The target is a HipA N-terminal subdomain 1 domain-containing protein from Microvirga, and the sequence here may cover just one domain of it. The site is a set of strands with adjoining loops, where hydrophobic side chains lie among polar and acidic ones. The binder is a 115-residue nanobody.

Target sequence: MTYSLTKLAIGSYDLWLDGKIIGSVVKGGSKDAPIWIAELLVNAPKQLPSPFTRAEYEFTTLGEVRKWLGLPVDSES

Starting nanobody: QVQLQESGGGLVQAGGSLRLSCAASGSEISQFRVTWYRQAPGKQREWVATMHRRGIIHYASSVEGRFTLSRDNAKNTVYLQMNSLKPEDTAVYYCNLLYNGGEYWGQGTQVTVSS

Structure prediction before any mutation:
């Protein structure tokens, strides 16, 4: 299983699993206190795809989301 | 069963405004990720704007400041308010709903902006 992110705009990504769109990674919150949300937009099968155990998770940075999904933080790290 | 109805397209002069609607039935629209795309003849489909389930909204740079997404949960409808329209905005506009492994598309609504 391989996650990927496709950028739609600054702070807005499609979330793919094995070539199928399953959700989003999106920046919200305020300018001074941003949050990043990883959301699944699929009905839970009996097992949610690891590392998800629920439909939404909040993070403080995109890098934390990428680490959590098992993605390279980027070419800068 | 989810059903989707788009409306609000038409012909307007440059500088004018239109409001597109994407009305859902069979499920609450607040549970969907709602995206507007547009496609002009001979061009690839272009992302316009997305409203995420928590109400967070992002816009393509080409429309930011002119277009506004909103949701009316009582009417189960998402609106795309398009102001300061330009001839370049001429396209068929599509509403896309993503929920529960399902992807739903409208038939599209034509927007034509005359110079």

All structures and outcomes below are computed rather than measured, so real binding may differ. Numbering is sequential along each chain, not an antibody scheme. Every mutation is in the nanobody and is made on the template, meaning the best design so far.

## Variant 1: Arg54→Ala

Arg54 in CDR2 packs against the target's Ile37 and Glu56 and forms a salt bridge with its Glu58. The variant is level with the template in silico and is not kept. Alanine still touches Ile37, and the backbones of nanobody residues 53 and 54 now hydrogen-bond to target Glu39. The salt bridge seems dispensable, or else these bonds compensate.

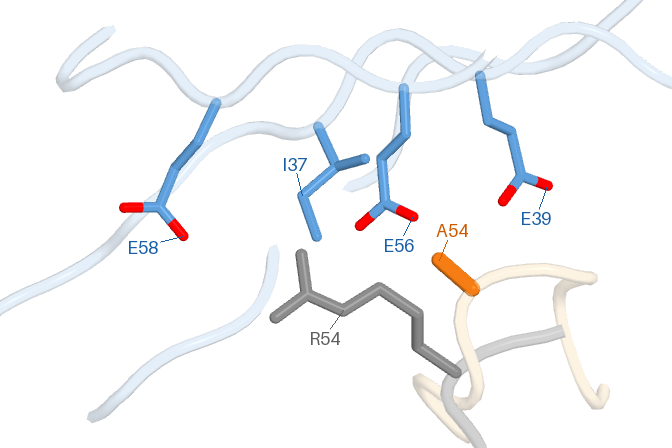
Arg54→Ala beside target Ile37, Glu39, Glu56 and Glu58, with the old side chain gray, the new one orange and target residues blue. Throughout, dashed lines are the polar contacts of just the one model drawn; the text goes by what most predictions agree on, which may be fewer bonds.

## Variant 2: Arg33→Phe

In CDR1, Arg33 makes a salt bridge with target Asp14, hydrogen-bonds to Ser24 and rests on Leu41. Phenylalanine underperforms in silico and is dropped. The complex cannot be modelled with confidence, plausibly because the ring offers neither a charge for Asp14 nor a donor for Ser24.

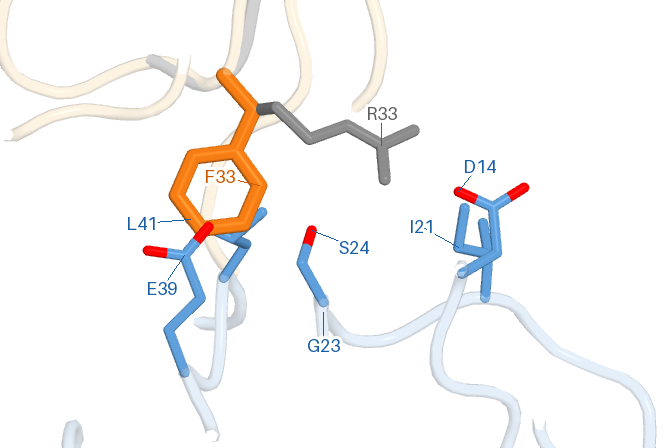
Arg33→Phe overlaid on the template's pose, near target Asp14, Ser24 and Leu41.

## Variant 3: Arg33→Tyr

Tyrosine replaces the same arginine, partner to the target's Asp14, Ser24 and Leu41. It also underperforms in silico, so arginine stays. Again no reliable pose emerges, which suggests that a hydroxyl on a ring cannot stand in for a long, positively charged side chain.

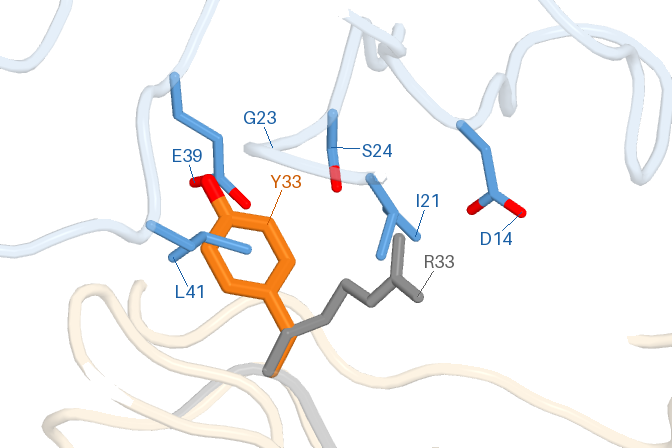
Arg33→Tyr superimposed on the template's pose, near target Asp14, Ser24 and Leu41.

## Variant 4: Phe32→Ser and Arg54→Ser

Phe32 in CDR1 has no consistent contact with the target, while Arg54 reaches the target's Ile37, Glu56 and Glu58. Together the mutations outperform the template in silico, and both carry forward.

Ser32 only grazes target Leu41. The backbones of Ser54 and Arg53 bond to target Glu39, and nanobody Thr50 gains contact with Leu8. Smaller side chains may let the loops settle against the site, but neither mutation can be credited alone.

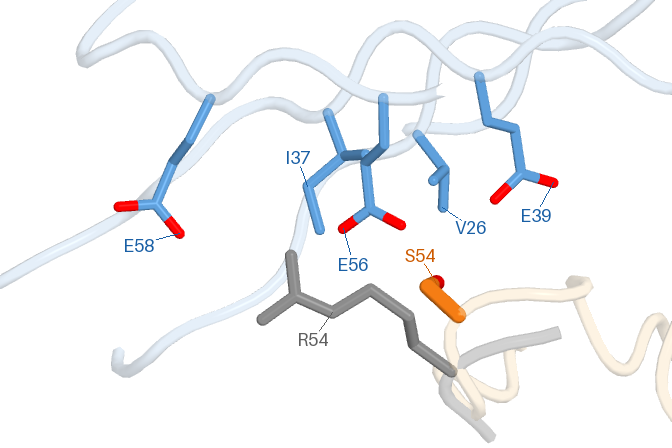
Arg54→Ser with target Val26, Ile37, Glu39, Glu56 and Glu58.

## Variant 5: His58→Glu

His58 in CDR2 lies against target Gly11 and Lys27 and hydrogen-bonds to the Lys27 backbone. With glutamate, the design underperforms badly in silico and is discarded. Its placement on the target becomes uncertain. A nearby lysine might seem to invite an acid, but the histidine's bond is to the main chain, and a carboxylate probably cannot reproduce it.

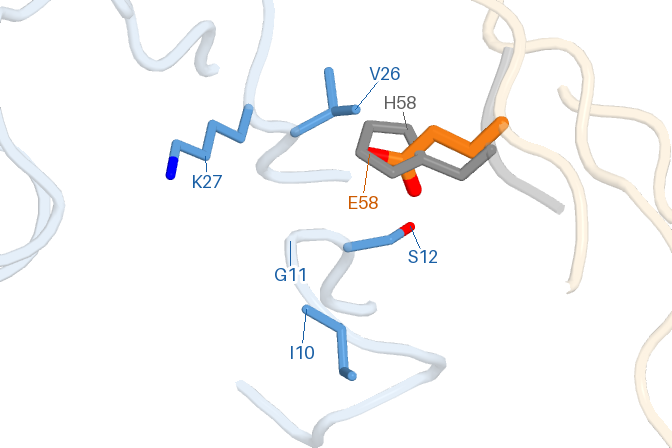
His58→Glu near target Gly11, Ser12, Val26 and Lys27.

## Variant 6: His52→Phe

His52, also in CDR2, hydrogen-bonds to the target's Ser12 and Ser24 and touches Val26. This variant outperforms the template in silico and takes its place.

Phenylalanine gives up both hydrogen bonds but packs against all three residues, plus target Leu8. Nanobody Arg33 also picks up a hydrogen bond to Ser24. Despite the serines, this spot appears to suit a hydrophobic ring that spans Leu8 and Val26.

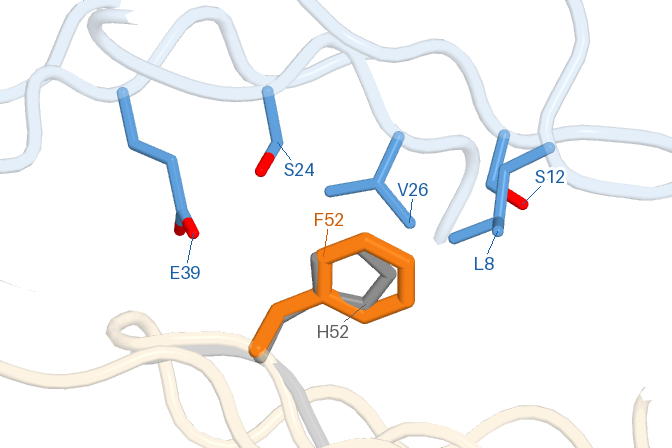
His52→Phe among target Leu8, Ser12, Ser24, Val26 and Glu39.

## Variant 7: Ser54→Ala

In the current template, Ser54 touches target Ile37 and bonds to Glu39 through both backbone and side chain. Alanine makes no appreciable difference in silico, and serine remains. The packing and backbone bond survive, so the hydroxyl seems to add little.

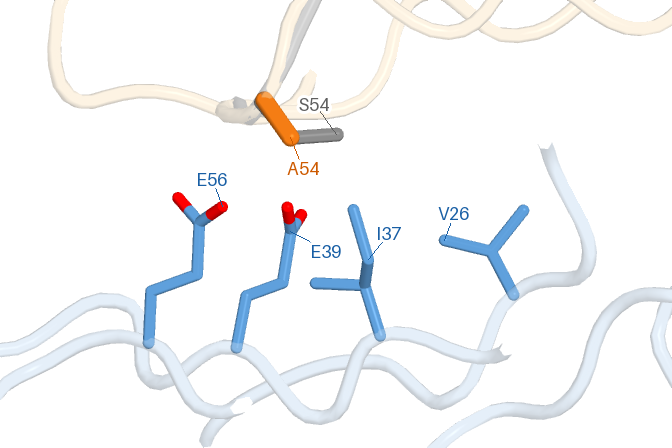
Ser54→Ala beside target Val26, Ile37, Glu39 and Glu56.

## Variant 8: Leu98→Val

Leu98 in CDR3 sits on the target's hydrophobic Ile21 and Leu41. Valine outperforms it in silico, giving a new template.

The shorter side chain keeps both partners. Next door, Tyr99 gains packing and a hydrogen bond with target Asn43, though some packing by nanobody Trp47, Ile56 and Asn100 is lost. A β-branched residue may position CDR3 better, but the contacts alone do not settle the reason.

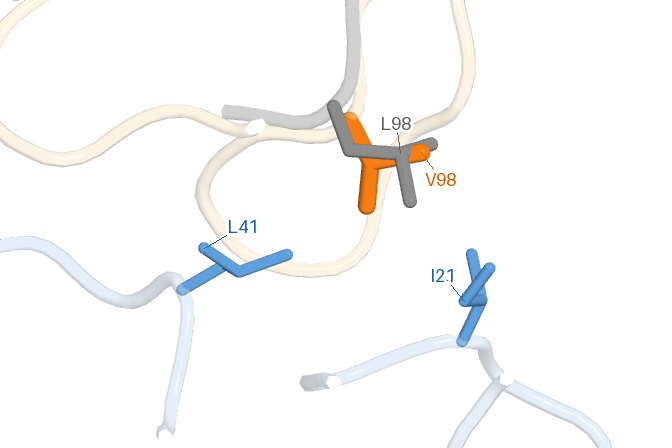
Leu98→Val with target Ile21 and Leu41.

## Variant 9: Ile56→Ala

The nanobody's Ile56, in CDR2, covers target Val26 and Ile37. Shortening it yields a design that underperforms in silico, and isoleucine is retained. Alanine hardly reaches Val26 and misses Ile37, so this patch probably needs more hydrophobic bulk than a methyl group provides.

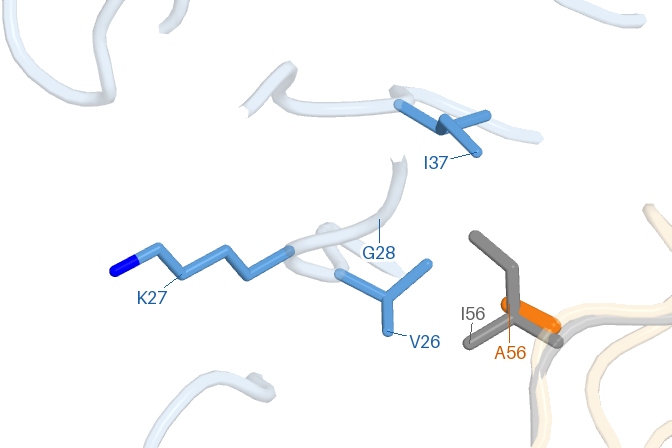
Ile56→Ala near target Val26, Lys27, Gly28 and Ile37.

## Variant 10: His58→Leu

Here His58 touches target Gly11 and bonds to the backbone of Lys27. The leucine variant underperforms in silico and is set aside. Leucine packs against target Val26 instead, while nanobody Thr50 and Tyr99 lose packing on Leu8 and Asn43, respectively. As with glutamate, the inability to donate a side-chain hydrogen bond is a likely cause.

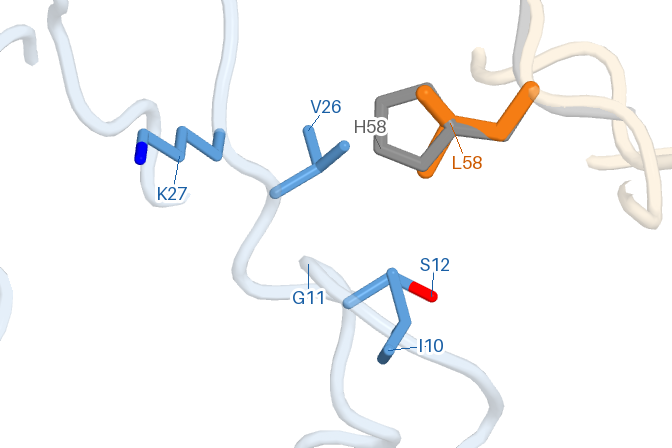
His58→Leu near target Gly11, Ser12, Val26 and Lys27.

## Variant 11: Arg33→His

Arg33 now packs against target Leu8 as well as Leu41, alongside its bonds to Asp14 and Ser24. In silico, histidine underperforms by a wide margin and is not adopted.

It keeps the Ser24 hydrogen bond and the Leu41 contact, but loses the salt bridge and Leu8. Histidine is shorter and mostly neutral, so all three substitutions here point to a need for arginine's reach and charge.

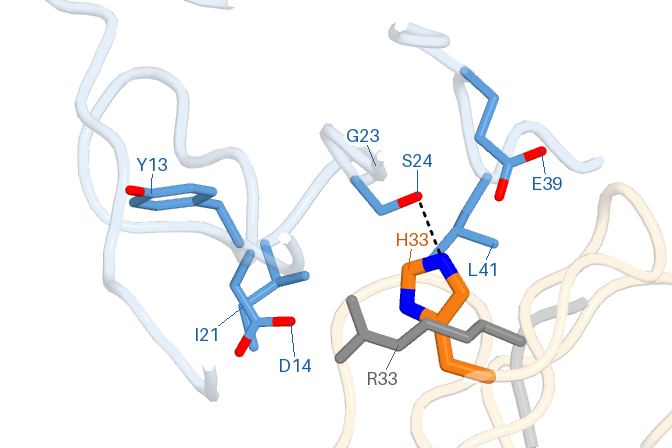
Arg33→His with target Asp14, Ser24, Glu39 and Leu41.

## Variant 12: Asn100→Ile

Asn100 in CDR3 pairs backbone to backbone with target Leu41 and also hydrogen-bonds to the main chain of Asn43. Isoleucine underperforms in silico, leaving the template unchanged. Only the Leu41 bond remains. A polar side chain probably suits this loop edge better, although the Asn43 bond may not be the whole story, since variant 1 loses it without a net cost.

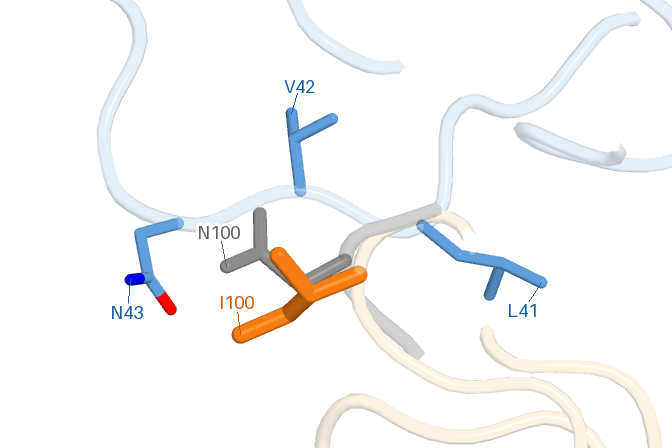
Asn100→Ile beside target Leu41, Val42 and Asn43.

## Variant 13: Arg53→Lys and His58→Phe

Arg53 in CDR2 bonds to target Glu39 through its own backbone, bonds to the Leu40 main chain and packs against Leu41. His58 contacts the target's Gly11 and Lys27 backbone. The pair underperforms sharply in silico, and neither mutation is kept.

Lysine preserves the arginine's contacts. Phenylalanine touches target Ile10, Gly11, Val26 and Lys27 but lacks the hydrogen bond, and nanobody Ile56 slips off Ile37. Losing that bond fits the other results at position 58, though the lysine could share responsibility.

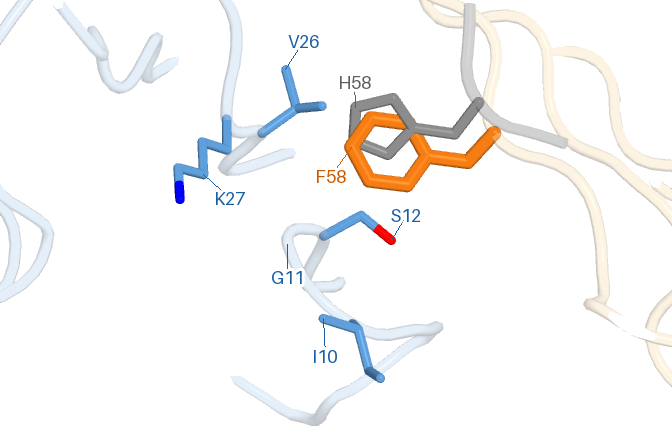
His58→Phe among target Ile10, Gly11, Ser12, Val26 and Lys27.

## Variant 14: Glu28→Ala and Ser54→Thr

The nanobody's Glu28, in CDR1, makes no steady contact in this template, while Ser54 touches target Ile37 and bonds to Glu39 through its backbone. The result is a tie in silico, so the template stands. Ala28 has no regular partner either, and threonine repeats serine's contacts, consistent with position 54 accepting various small side chains.

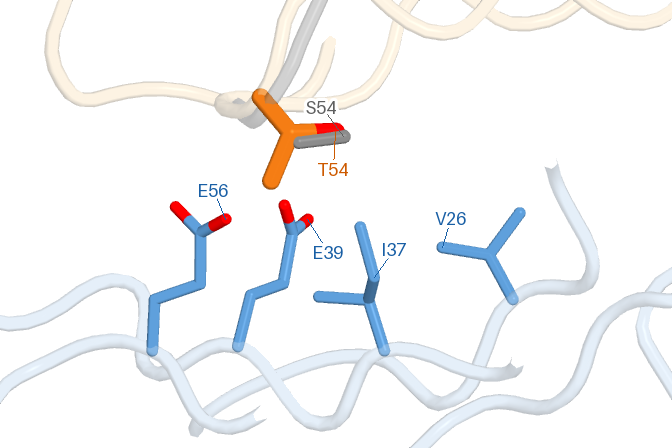
Ser54→Thr beside target Val26, Ile37, Glu39 and Glu56.

## Variant 15: Gln31→Tyr and Ser54→Ala

Gln31 in CDR1 only brushes the target's Leu41, Val42 and Asn43, and Ser54 contacts Ile37 and Glu39. This combination outperforms the template in silico, and both mutations are adopted.

Tyrosine packs against Val42 and Asn43, Ala54 keeps the backbone bond to Glu39, and nanobody Arg53 adds a bond to the Val42 main chain. Since Ser54→Ala alone was neutral on an earlier template, the ring's broader cover of this loop is the likelier explanation, though Tyr31 is never tested separately.

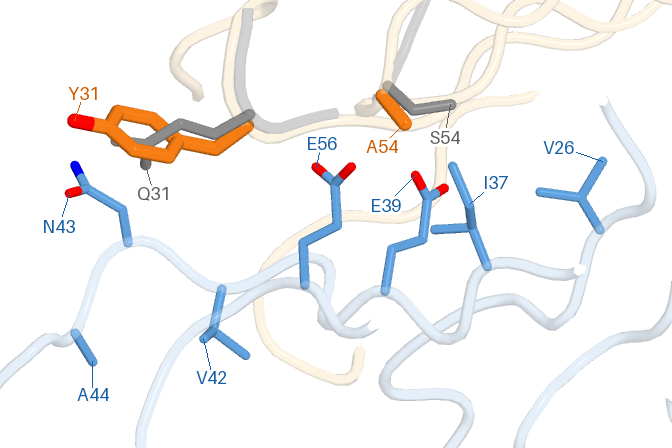
Ser54→Ala and Gln31→Tyr with target Ile37, Glu39, Val42 and Asn43.

## Variant 16: Gly102→Leu

Gly102 in CDR3 has only a glancing contact with target Ile21. Leucine performs about the same in silico and is not carried forward. It barely meets Ile21 either, and small gains and losses elsewhere appear to cancel, so bulk at this edge seems to add little.

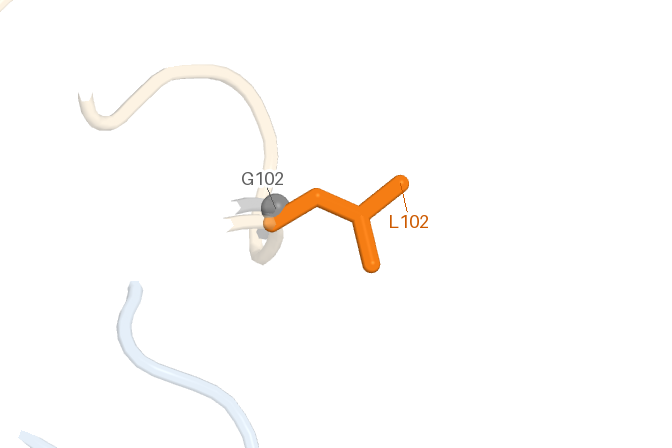
Gly102→Leu, with no target residue near enough to be drawn.

## What the target wants

The best design is variant 15, carrying Gln31→Tyr, Phe32→Ser, His52→Phe, Arg54→Ala and Leu98→Val. It far outperforms the starting nanobody in silico, and its interface is predicted with confidence.

Final nanobody: QVQLQESGGGLVQAGGSLRLSCAASGSEISYSRVTWYRQAPGKQREWVATMFRAGIIHYASSVEGRFTLSRDNAKNTVYLQMNSLKPEDTAVYYCNLVYNGGEYWGQGTQVTVSS

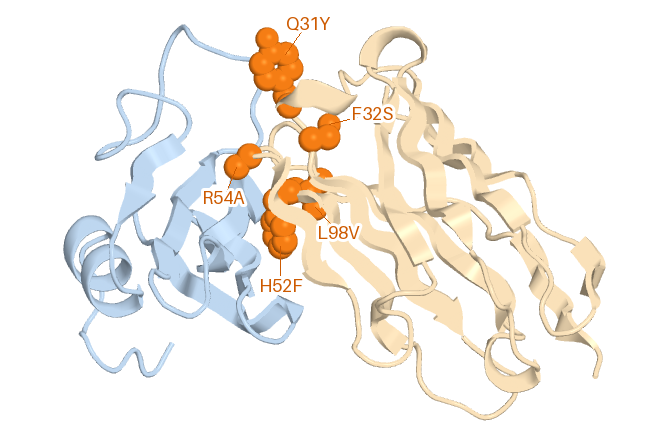
The whole final complex, with the target pale blue, the nanobody pale orange and side chains that differ from the start as orange spheres.

The predictions favor three polar anchors on the nanobody: Arg33 for target Asp14 and Ser24, His58 for the Lys27 backbone, and Asn100 along the Leu41 to Asn43 loop. Arg53 also bonds to that stretch of the target, though it is never varied alone.

Around these, they favor fitted hydrophobic side chains: Phe52 across target Leu8 and Val26, Ile56 on Val26 and Ile37, and a compact Val98 on Ile21 and Leu41. Tyr31 probably helps by covering target Val42 and Asn43. Position 54 works mainly through its backbone bond to target Glu39, so a small residue suffices.

The changes to avoid, as modelled, are rings at nanobody position 33, acidic or purely hydrophobic residues at 58, alanine at 56 and isoleucine at 100. Trading a hydrogen bond for packing is favored at 52 but not at 58, where the partner is the target's backbone.